Side-chain replacements in a minibinder against the phosphatase KdsC

Target, 3-deoxy-D-manno-octulosonate 8-phosphate phosphatase KdsC from Pseudomonadota: MTTAQNRAAHIRLLVLDVDGVLTDGRIYYGNNGEELKAFNIKDGLGIKLLQGAGVSVAIITGRQSEIVARRARELGITEVIQGREDKRQALLELCQGSELTVQDCAYMGDDLPDLGAIIAAGLGMTVADGSAAVREAADWVSSLNGGCGAVREACEFILSARDEWSSVAAGYAL

Starting binder, 68 residues: VPSDFQDLSPRELSALLSANAYARERGFKFFTREGVAASRRYAEENPEEREDVFALLDRFEREGFLYQ

In silico complex, binder last:
Amino acid sequence: MTTAQNRAAHIRLLVLDVDGVLTDGRIYYGNNGEELKAFNIKDGLGIKLLQGAGVSVAIITGRQSEIVARRARELGITEVIQGREDKRQALLELCQGSELTVQDCAYMGDDLPDLGAIIAAGLGMTVADGSAAVREAADWVSSLNGGCGAVREACEFILSARDEWSSVAAGYAL
Amino acid sequence: VPSDFQDLSPRELSALLSANAYARERGFKFFTREGVAASRRYAEENPEEREDVFALLDRFEREGFLYQ
């Protein structure tokens, strides 16, 4: 097993940034104050499968959005922290409130605001199109871009490192 | 409000990435006691970056970031 696989085997909580991770990083504005976000449906199933294996999922985002709150509810994500640009501090607070250490957490981000959290987390994760600094610092880099299945790939990696992916996939063959 | 890493200068960022890579190659997370010790060793072995790495660790210690 690689170092990243060894770390992933012990993860109890996956913490996700939204923009550039669950989305492709585009911001959509309409002329009447509308905002849109585009999430990937395969990421959603990946998150549900991970939760079914006993790994919790949380969101930390620097922005404030009802769109994110709605998506979190759809996915059964109860820990949603919005309006926090200080990602590392928010991660530490979340772990303390959840009776976890930061070493029990994977953190997935894409840019400089995520760097401290990526370095601090037990498993630092980023996306293929993440900034150079976070790709250099991360323990794991997806082959897929943010919003294009990178989170699904991360979920499968964690399940596989826990030796749980084969049984989950086999259940769908039945 | 103190910023985690948004205020790092290019030299501080370079020192962080180098020291973190050194610690990670040895199986340590940067902010742990073992990671900090590895980062000091990196600085001792790399005179060109020594001052920048020690300054970064001093800053992080003052700001309460170390020893997780």

The target site combined a nonpolar patch (Leu115, Ile119, Ala120) with charged residues including Arg7, Asp86, Arg88, Glu136 and Asp139. The binder met it with its first helix and several loops. All structures and binding effects were predicted by a model, and experiments might show otherwise. Below, residues belong to the binder unless assigned to the target.

Glu12Gln + Glu44Ala + Tyr67Gln came out behind the starting design in the prediction. The helical positions 12 and 44 stayed off the target, while Gln67 grazed target Leu92. Asp4 gained a salt bridge to target Arg88, but contacts from Asp4, Gln6 and Gln68 to target Asp86, Glu85 and Leu92, respectively, disappeared, possibly outweighing that gain.

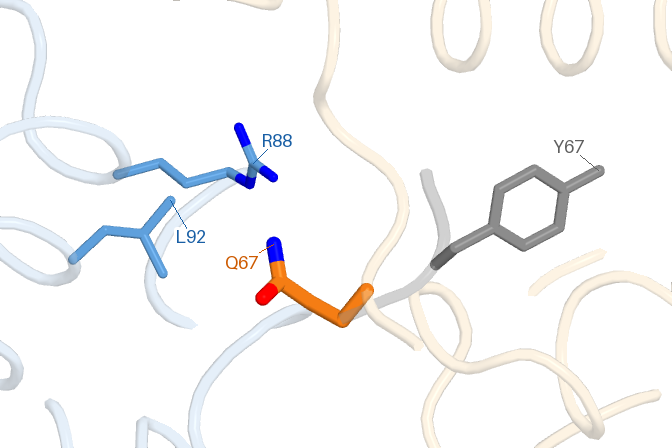
Tyr67Gln near target Arg88 and Leu92, with the old side chain gray, the new one orange and target residues blue. These views use one predicted model apiece and draw its polar contacts as dashes; the discussion ignores those that don't recur across predictions.

Phe5Leu + Leu16Val + Phe31Ser + Gln68Met was expected to be a much weaker binder. Leu5 kept the contacts of Phe5, and Met68 additionally reached target Val102. However, Val16 only brushed target Ile119, and Ser31 retained just a faint touch on target Ala120 where the loop's phenylalanine had lain against target Arg88, Ile119 and Ala120. The smaller side chains probably left the nonpolar patch poorly covered.

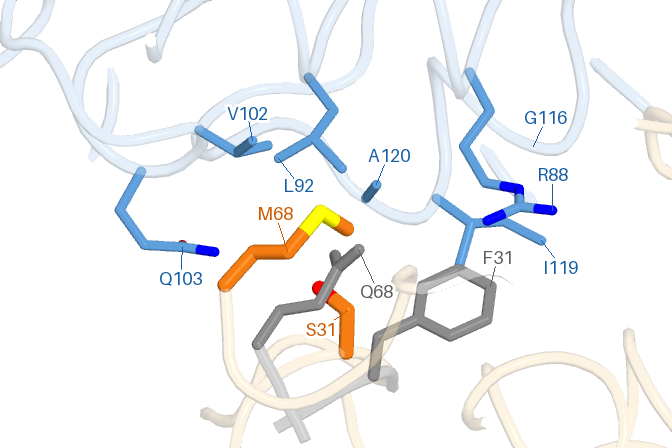
Gln68Met and Phe31Ser with target Arg88, Leu92, Val102, Ile119 and Ala120.

With Asp4Leu + Leu16Gln + Phe28Met, the design fell far behind in the prediction and could not be placed reliably on the target. Asp4 had hydrogen-bonded to the backbone of target Arg88, which a leucine side chain cannot do, and glutamine put a polar group where Leu16 had met target Ile119. Either could have mattered; Phe28 had only skimmed target Arg7.

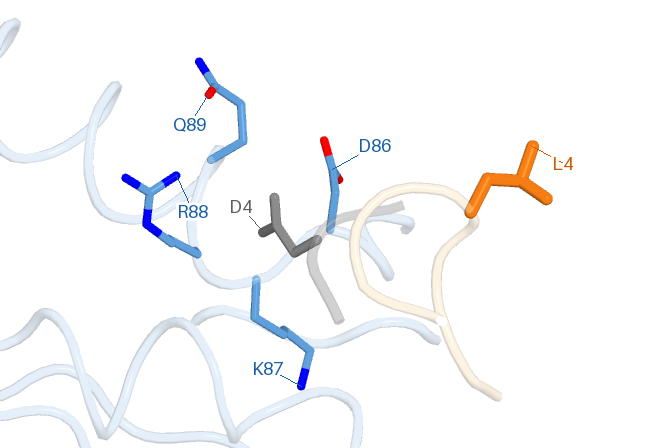
Asp4Leu, overlaid on the earlier pose, with target Asp86, Lys87, Arg88 and Gln89.

Leu13Met + Phe28Leu + Lys29Arg was expected to be a weaker binder. Met13 sat more firmly against target Leu115, and Leu28 remained marginal. Arg29 kept the lysine's salt bridge to target Asp139 and added a backbone bond to target Ile118, but brought its positive charge close to target Arg7. Repulsion may explain the loss of the neighboring Gly27 bond to that arginine, though contacts from Gln6 and Phe65 also vanished.

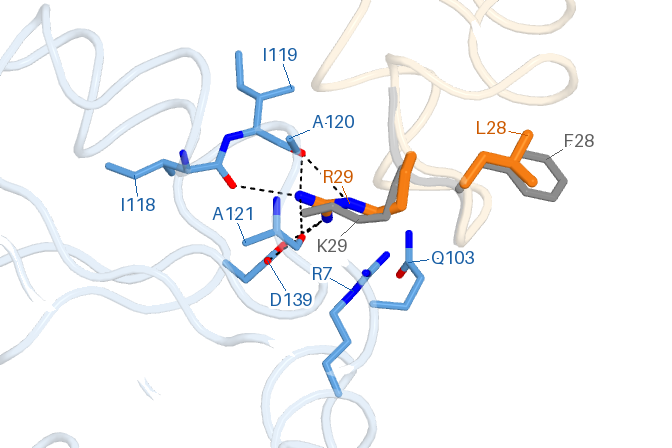
Lys29Arg and Phe28Leu with target Arg7, Ile118, Ile119, Ala121 and Asp139.

The prediction put Phe5Trp + Gln6Ile + Asn20Tyr + Phe31Leu far behind, with no dependable binding position. Larger rings replaced Phe5, beside target Leu115 and Gly116, and Asn20, beside target Ile119, and may not have fitted. Isoleucine also removed the amide with which Gln6 had bonded to the backbone of target Glu85, and Leu31 offered less nonpolar surface.

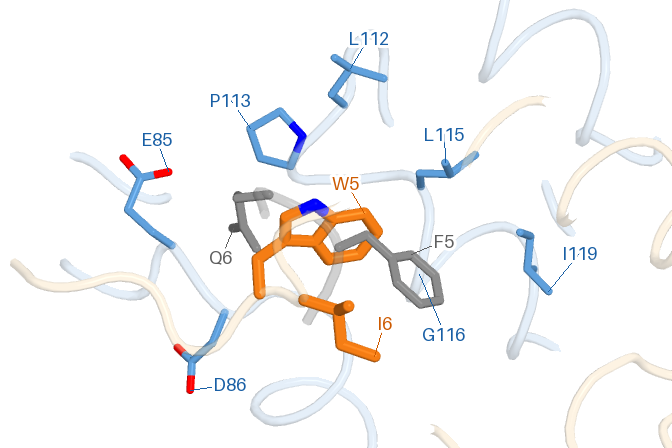
Phe5Trp and Gln6Ile, overlaid on the earlier pose, with target Glu85, Pro113, Leu115 and Gly116.

Asp4Leu + Leu13Asn + Phe30Leu was expected to be a far weaker binder. Leu30 still rested on target Ile119, but Leu4 lost the aspartate's hold on target Asp86 and Arg88, and Asn13 no longer reached target Leu115. Phe5, Gln6 and Leu17 also lost contacts, suggesting that the N-terminal segment had loosened without its polar anchor.

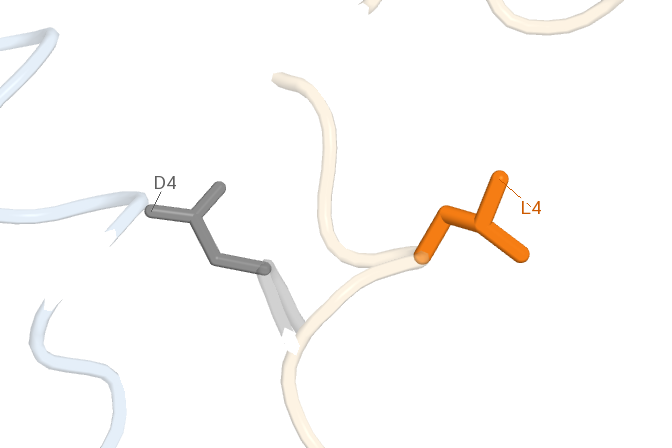
Asp4Leu, with the old binder overlaid on the new pose and no target residue near enough to draw.

Phe30Leu + Ala37Glu + Phe65Ile + Tyr67Gln came out ahead in the prediction and replaced the start as the best design so far. Leu30 preserved the contact with target Ile119, Glu37 and Gln67 made no lasting contact, and Ile65 held target Arg88 more loosely than phenylalanine had. New hydrogen bonds joined Asn20 to the backbone of target Ala137 and Gln68 to target Arg88. These may have offset a retreat of Phe5 from target Leu115 and Gly116, but no single replacement could be credited.

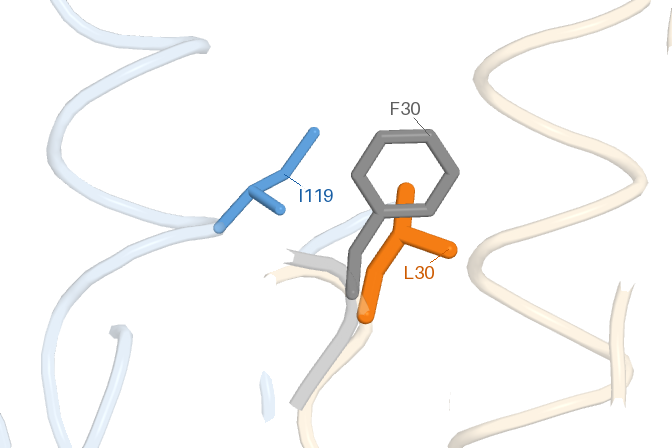
Phe30Leu beside target Ile119.

On that new background, Leu17Phe + Phe31Asp + Gln68Met came out far behind in the prediction, and its placement was uncertain. Aspartate put a charge where Phe31 had covered target Ile119 and Ala120, a likely costly exchange. Phe17 added bulk where leucine had met target Ala133 and Glu136, and Met68 lacked the amide that had bonded to target Arg88.

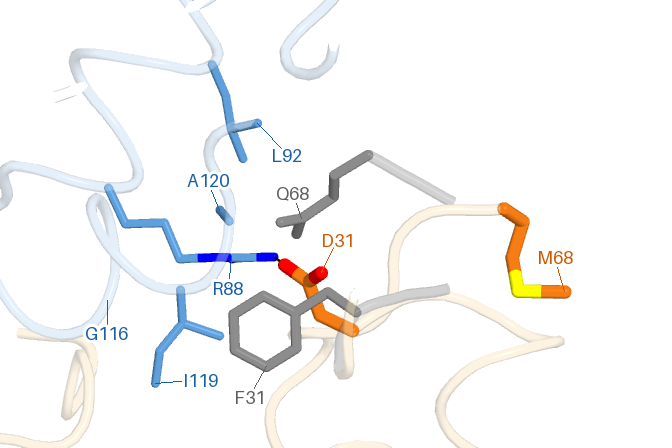
Phe31Asp and Gln68Met with target Arg88, Leu92, Ile119 and Ala120.

A much weaker binder was expected from Asp4Thr + Leu16Val + Leu17Glu, which yielded no trustworthy complex. In the best design so far, Asp4 bonded to the backbone of target Lys87, Arg88 and Gln89 and paired with the Arg88 charge, roles that neutral threonine was unlikely to fill. Val16 had less reach toward target Ile119, and Glu17 risked repulsion from target Glu136.

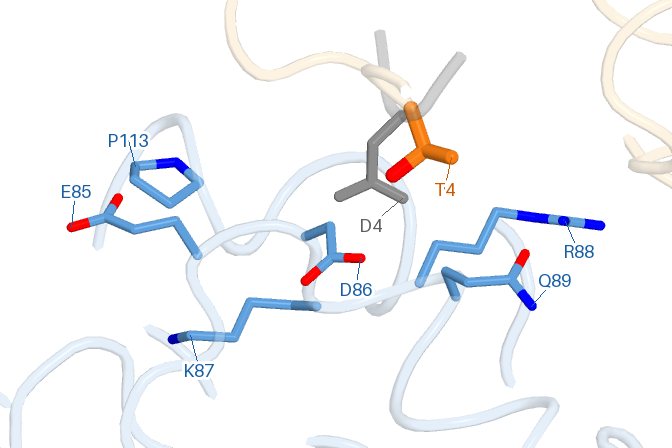
Asp4Thr with target Asp86, Lys87, Arg88 and Gln89.

Phe5Lys + Leu17Ile + Asn20Thr + Ile65Tyr also finished far behind in the prediction, without a settled orientation. Phe5 and Ile65 had been only lightly engaged, near target Arg88. In the first helix, beta-branched residues replaced Leu17 and Asn20, which may have disturbed both the fit against target Ala133 and Glu136 and the bond to target Ala137.

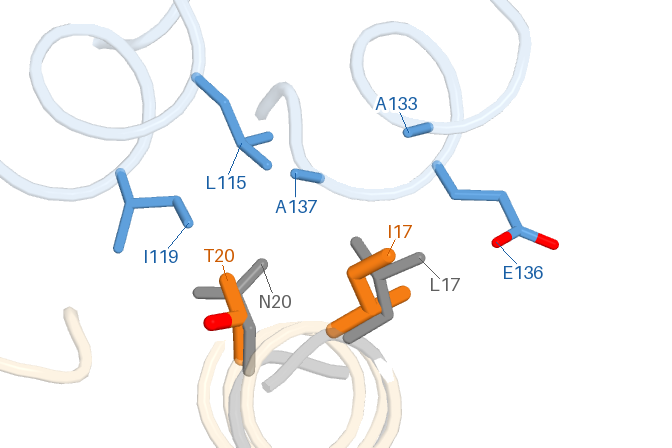
Leu17Ile and Asn20Thr with target Ile119, Ala133, Glu136 and Ala137.

Leu17His + Asn20Arg + Lys29Arg + Leu30Val was expected to be a far weaker binder, and the model could not position it with confidence. Histidine made position 17 more polar, while a long arginine and a short valine replaced residues that had fitted against target Ile119. Arg29 may again have crowded the charge of target Arg7.

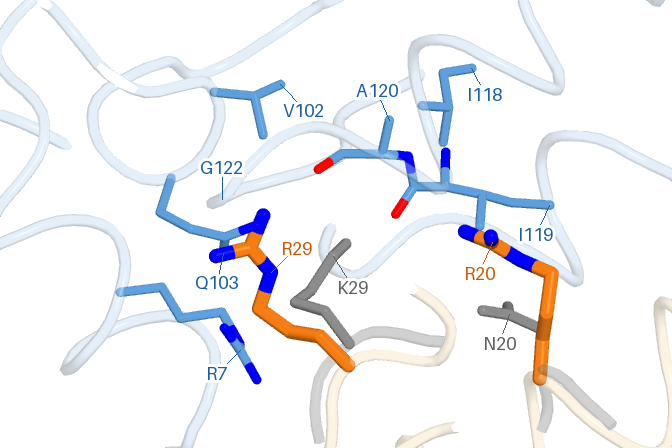
Lys29Arg and Asn20Arg, overlaid on the earlier pose, with target Arg7, Ile118, Ile119 and Ala120.

Gln6Thr + Ser39Gly + Gln68Asp was expected to be a stronger binder and became the best design so far. Thr6 gave up the bond to target Glu85, merely grazing it and target Pro113; Asp68 let go of target Arg88 and Leu92; and position 39 stayed off the interface. The benefit was probably indirect: Leu16 extended onto target Leu115, while Gln67 settled against target Val102 and bonded to the backbone of target Ala120.

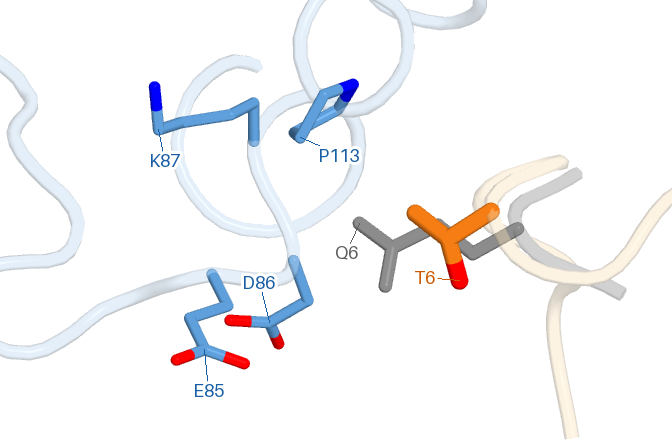
Gln6Thr with target Glu85, Asp86, Lys87 and Pro113.

Against this design, Asn20Met + Arg24Asn + Gly27Asp + Gln67Trp fell far behind in the prediction and had no reliable pose. The replacements removed the side chains that had bonded to target Ala137 (Asn20), Ala138 and Asp139 (Arg24), and Ala120 (Gln67). Aspartate may also have strained the loop where the Gly27 backbone had bonded to target Arg7.

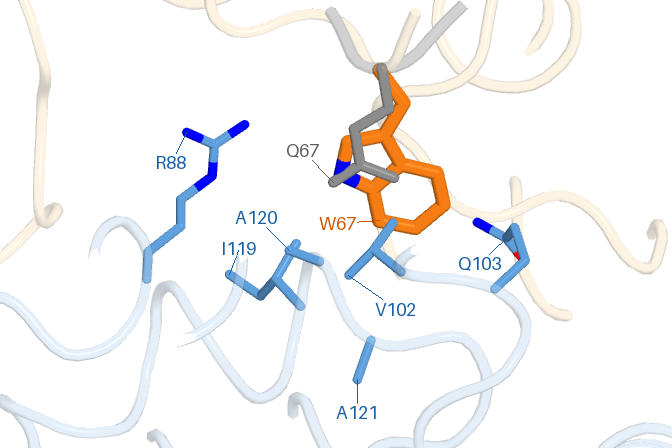
Gln67Trp with target Arg88, Val102, Gln103 and Ala120.

Leu30Val + Ile65Ala + Gln67Lys was expected to be a much weaker binder, again with an unresolved position. Valine shortened the side chain facing target Ile119, and alanine trimmed one that had lightly touched target Arg88. Lysine put a charge where Gln67 had lain against target Val102 and Ala120, plausibly a poor match for those nonpolar residues.

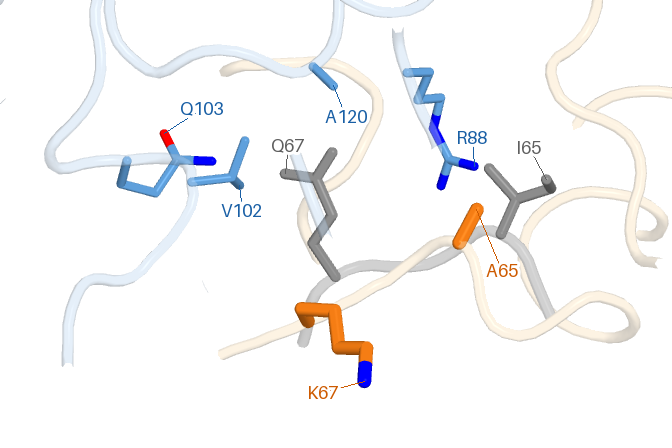
Gln67Lys and Ile65Ala with target Arg88, Val102, Gln103 and Ala120.

The prediction placed Val1Ser + Ser14Arg + Glu34Ala ahead, making it the best design so far. Ser1 newly brushed target Asp86, while the helical positions 14 and 34 remained out of contact. The contacts did not explain the gain.

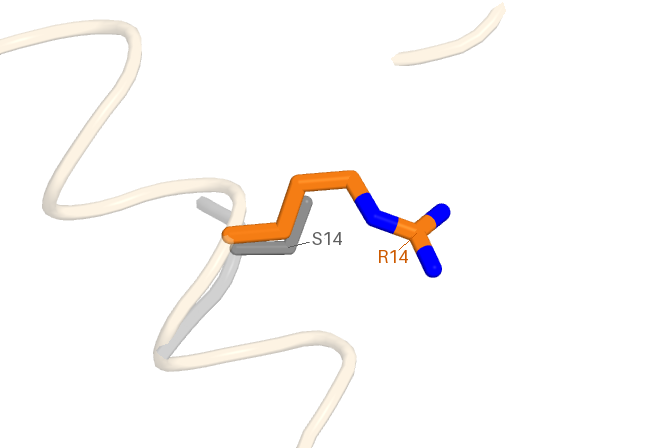
Ser14Arg, with no target residue near enough to draw.

Ser3Glu + Leu16Tyr + Asn20Met came out far behind that design in the prediction and could not be docked convincingly. Ser3 had bonded through its backbone to target Arg88. Tyrosine may have been too bulky for the Leu16 position against target Leu115 and Ile119, and methionine could not reproduce the Asn20 bond to target Ala137.

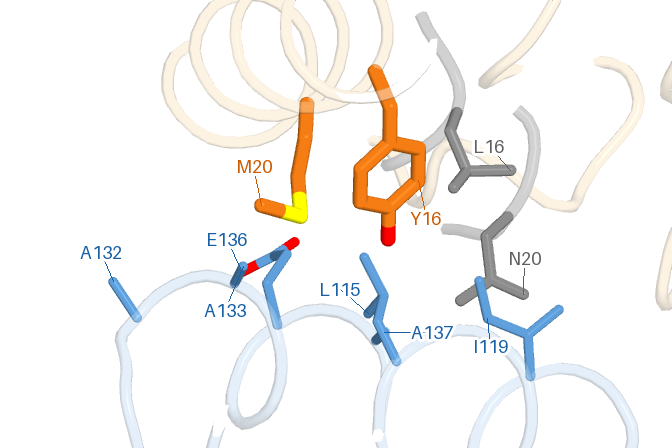
Leu16Tyr and Asn20Met with target Leu115, Ile119, Glu136 and Ala137.

The best design overall combined Phe30Leu + Ala37Glu + Phe65Ile + Tyr67Gln, Gln6Thr + Ser39Gly + Gln68Asp and Val1Ser + Ser14Arg + Glu34Ala. It was expected to be a much stronger binder than the start, with a confidently modelled interface.

Final binder: SPSDFTDLSPRELRALLSANAYARERGFKLFTRAGVEAGRRYAEENPEEREDVFALLDRFEREGILQD

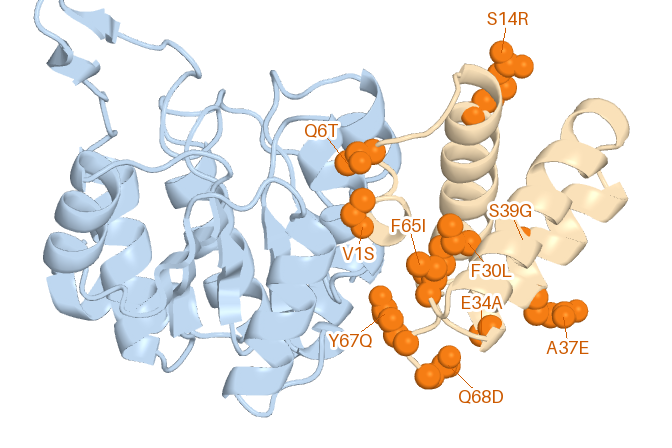
The final complex, with the target pale blue, the binder pale orange and side chains differing from the start as orange spheres.

Because replacements always came in groups, individual preferences remained inferences. The predictions favored nonpolar cover of target Leu115, Ile119 and Ala120 by Leu16, Phe31 and leucine or phenylalanine at position 30, with Leu17 against target Ala133 and Glu136. Around this core they favored polar anchors: Asp4 at target Arg88, Asn20 and Arg24 at the backbone around target Ala137, Gly27 at target Arg7, Lys29 at target Asp139, and Gln67 at target Ala120. They disfavored designs that shrank the core residues to valine or serine, put charge or extra bulk at positions 16, 17, 20 or 31, removed the Asp4 carboxylate, or placed arginine at position 29 beside target Arg7.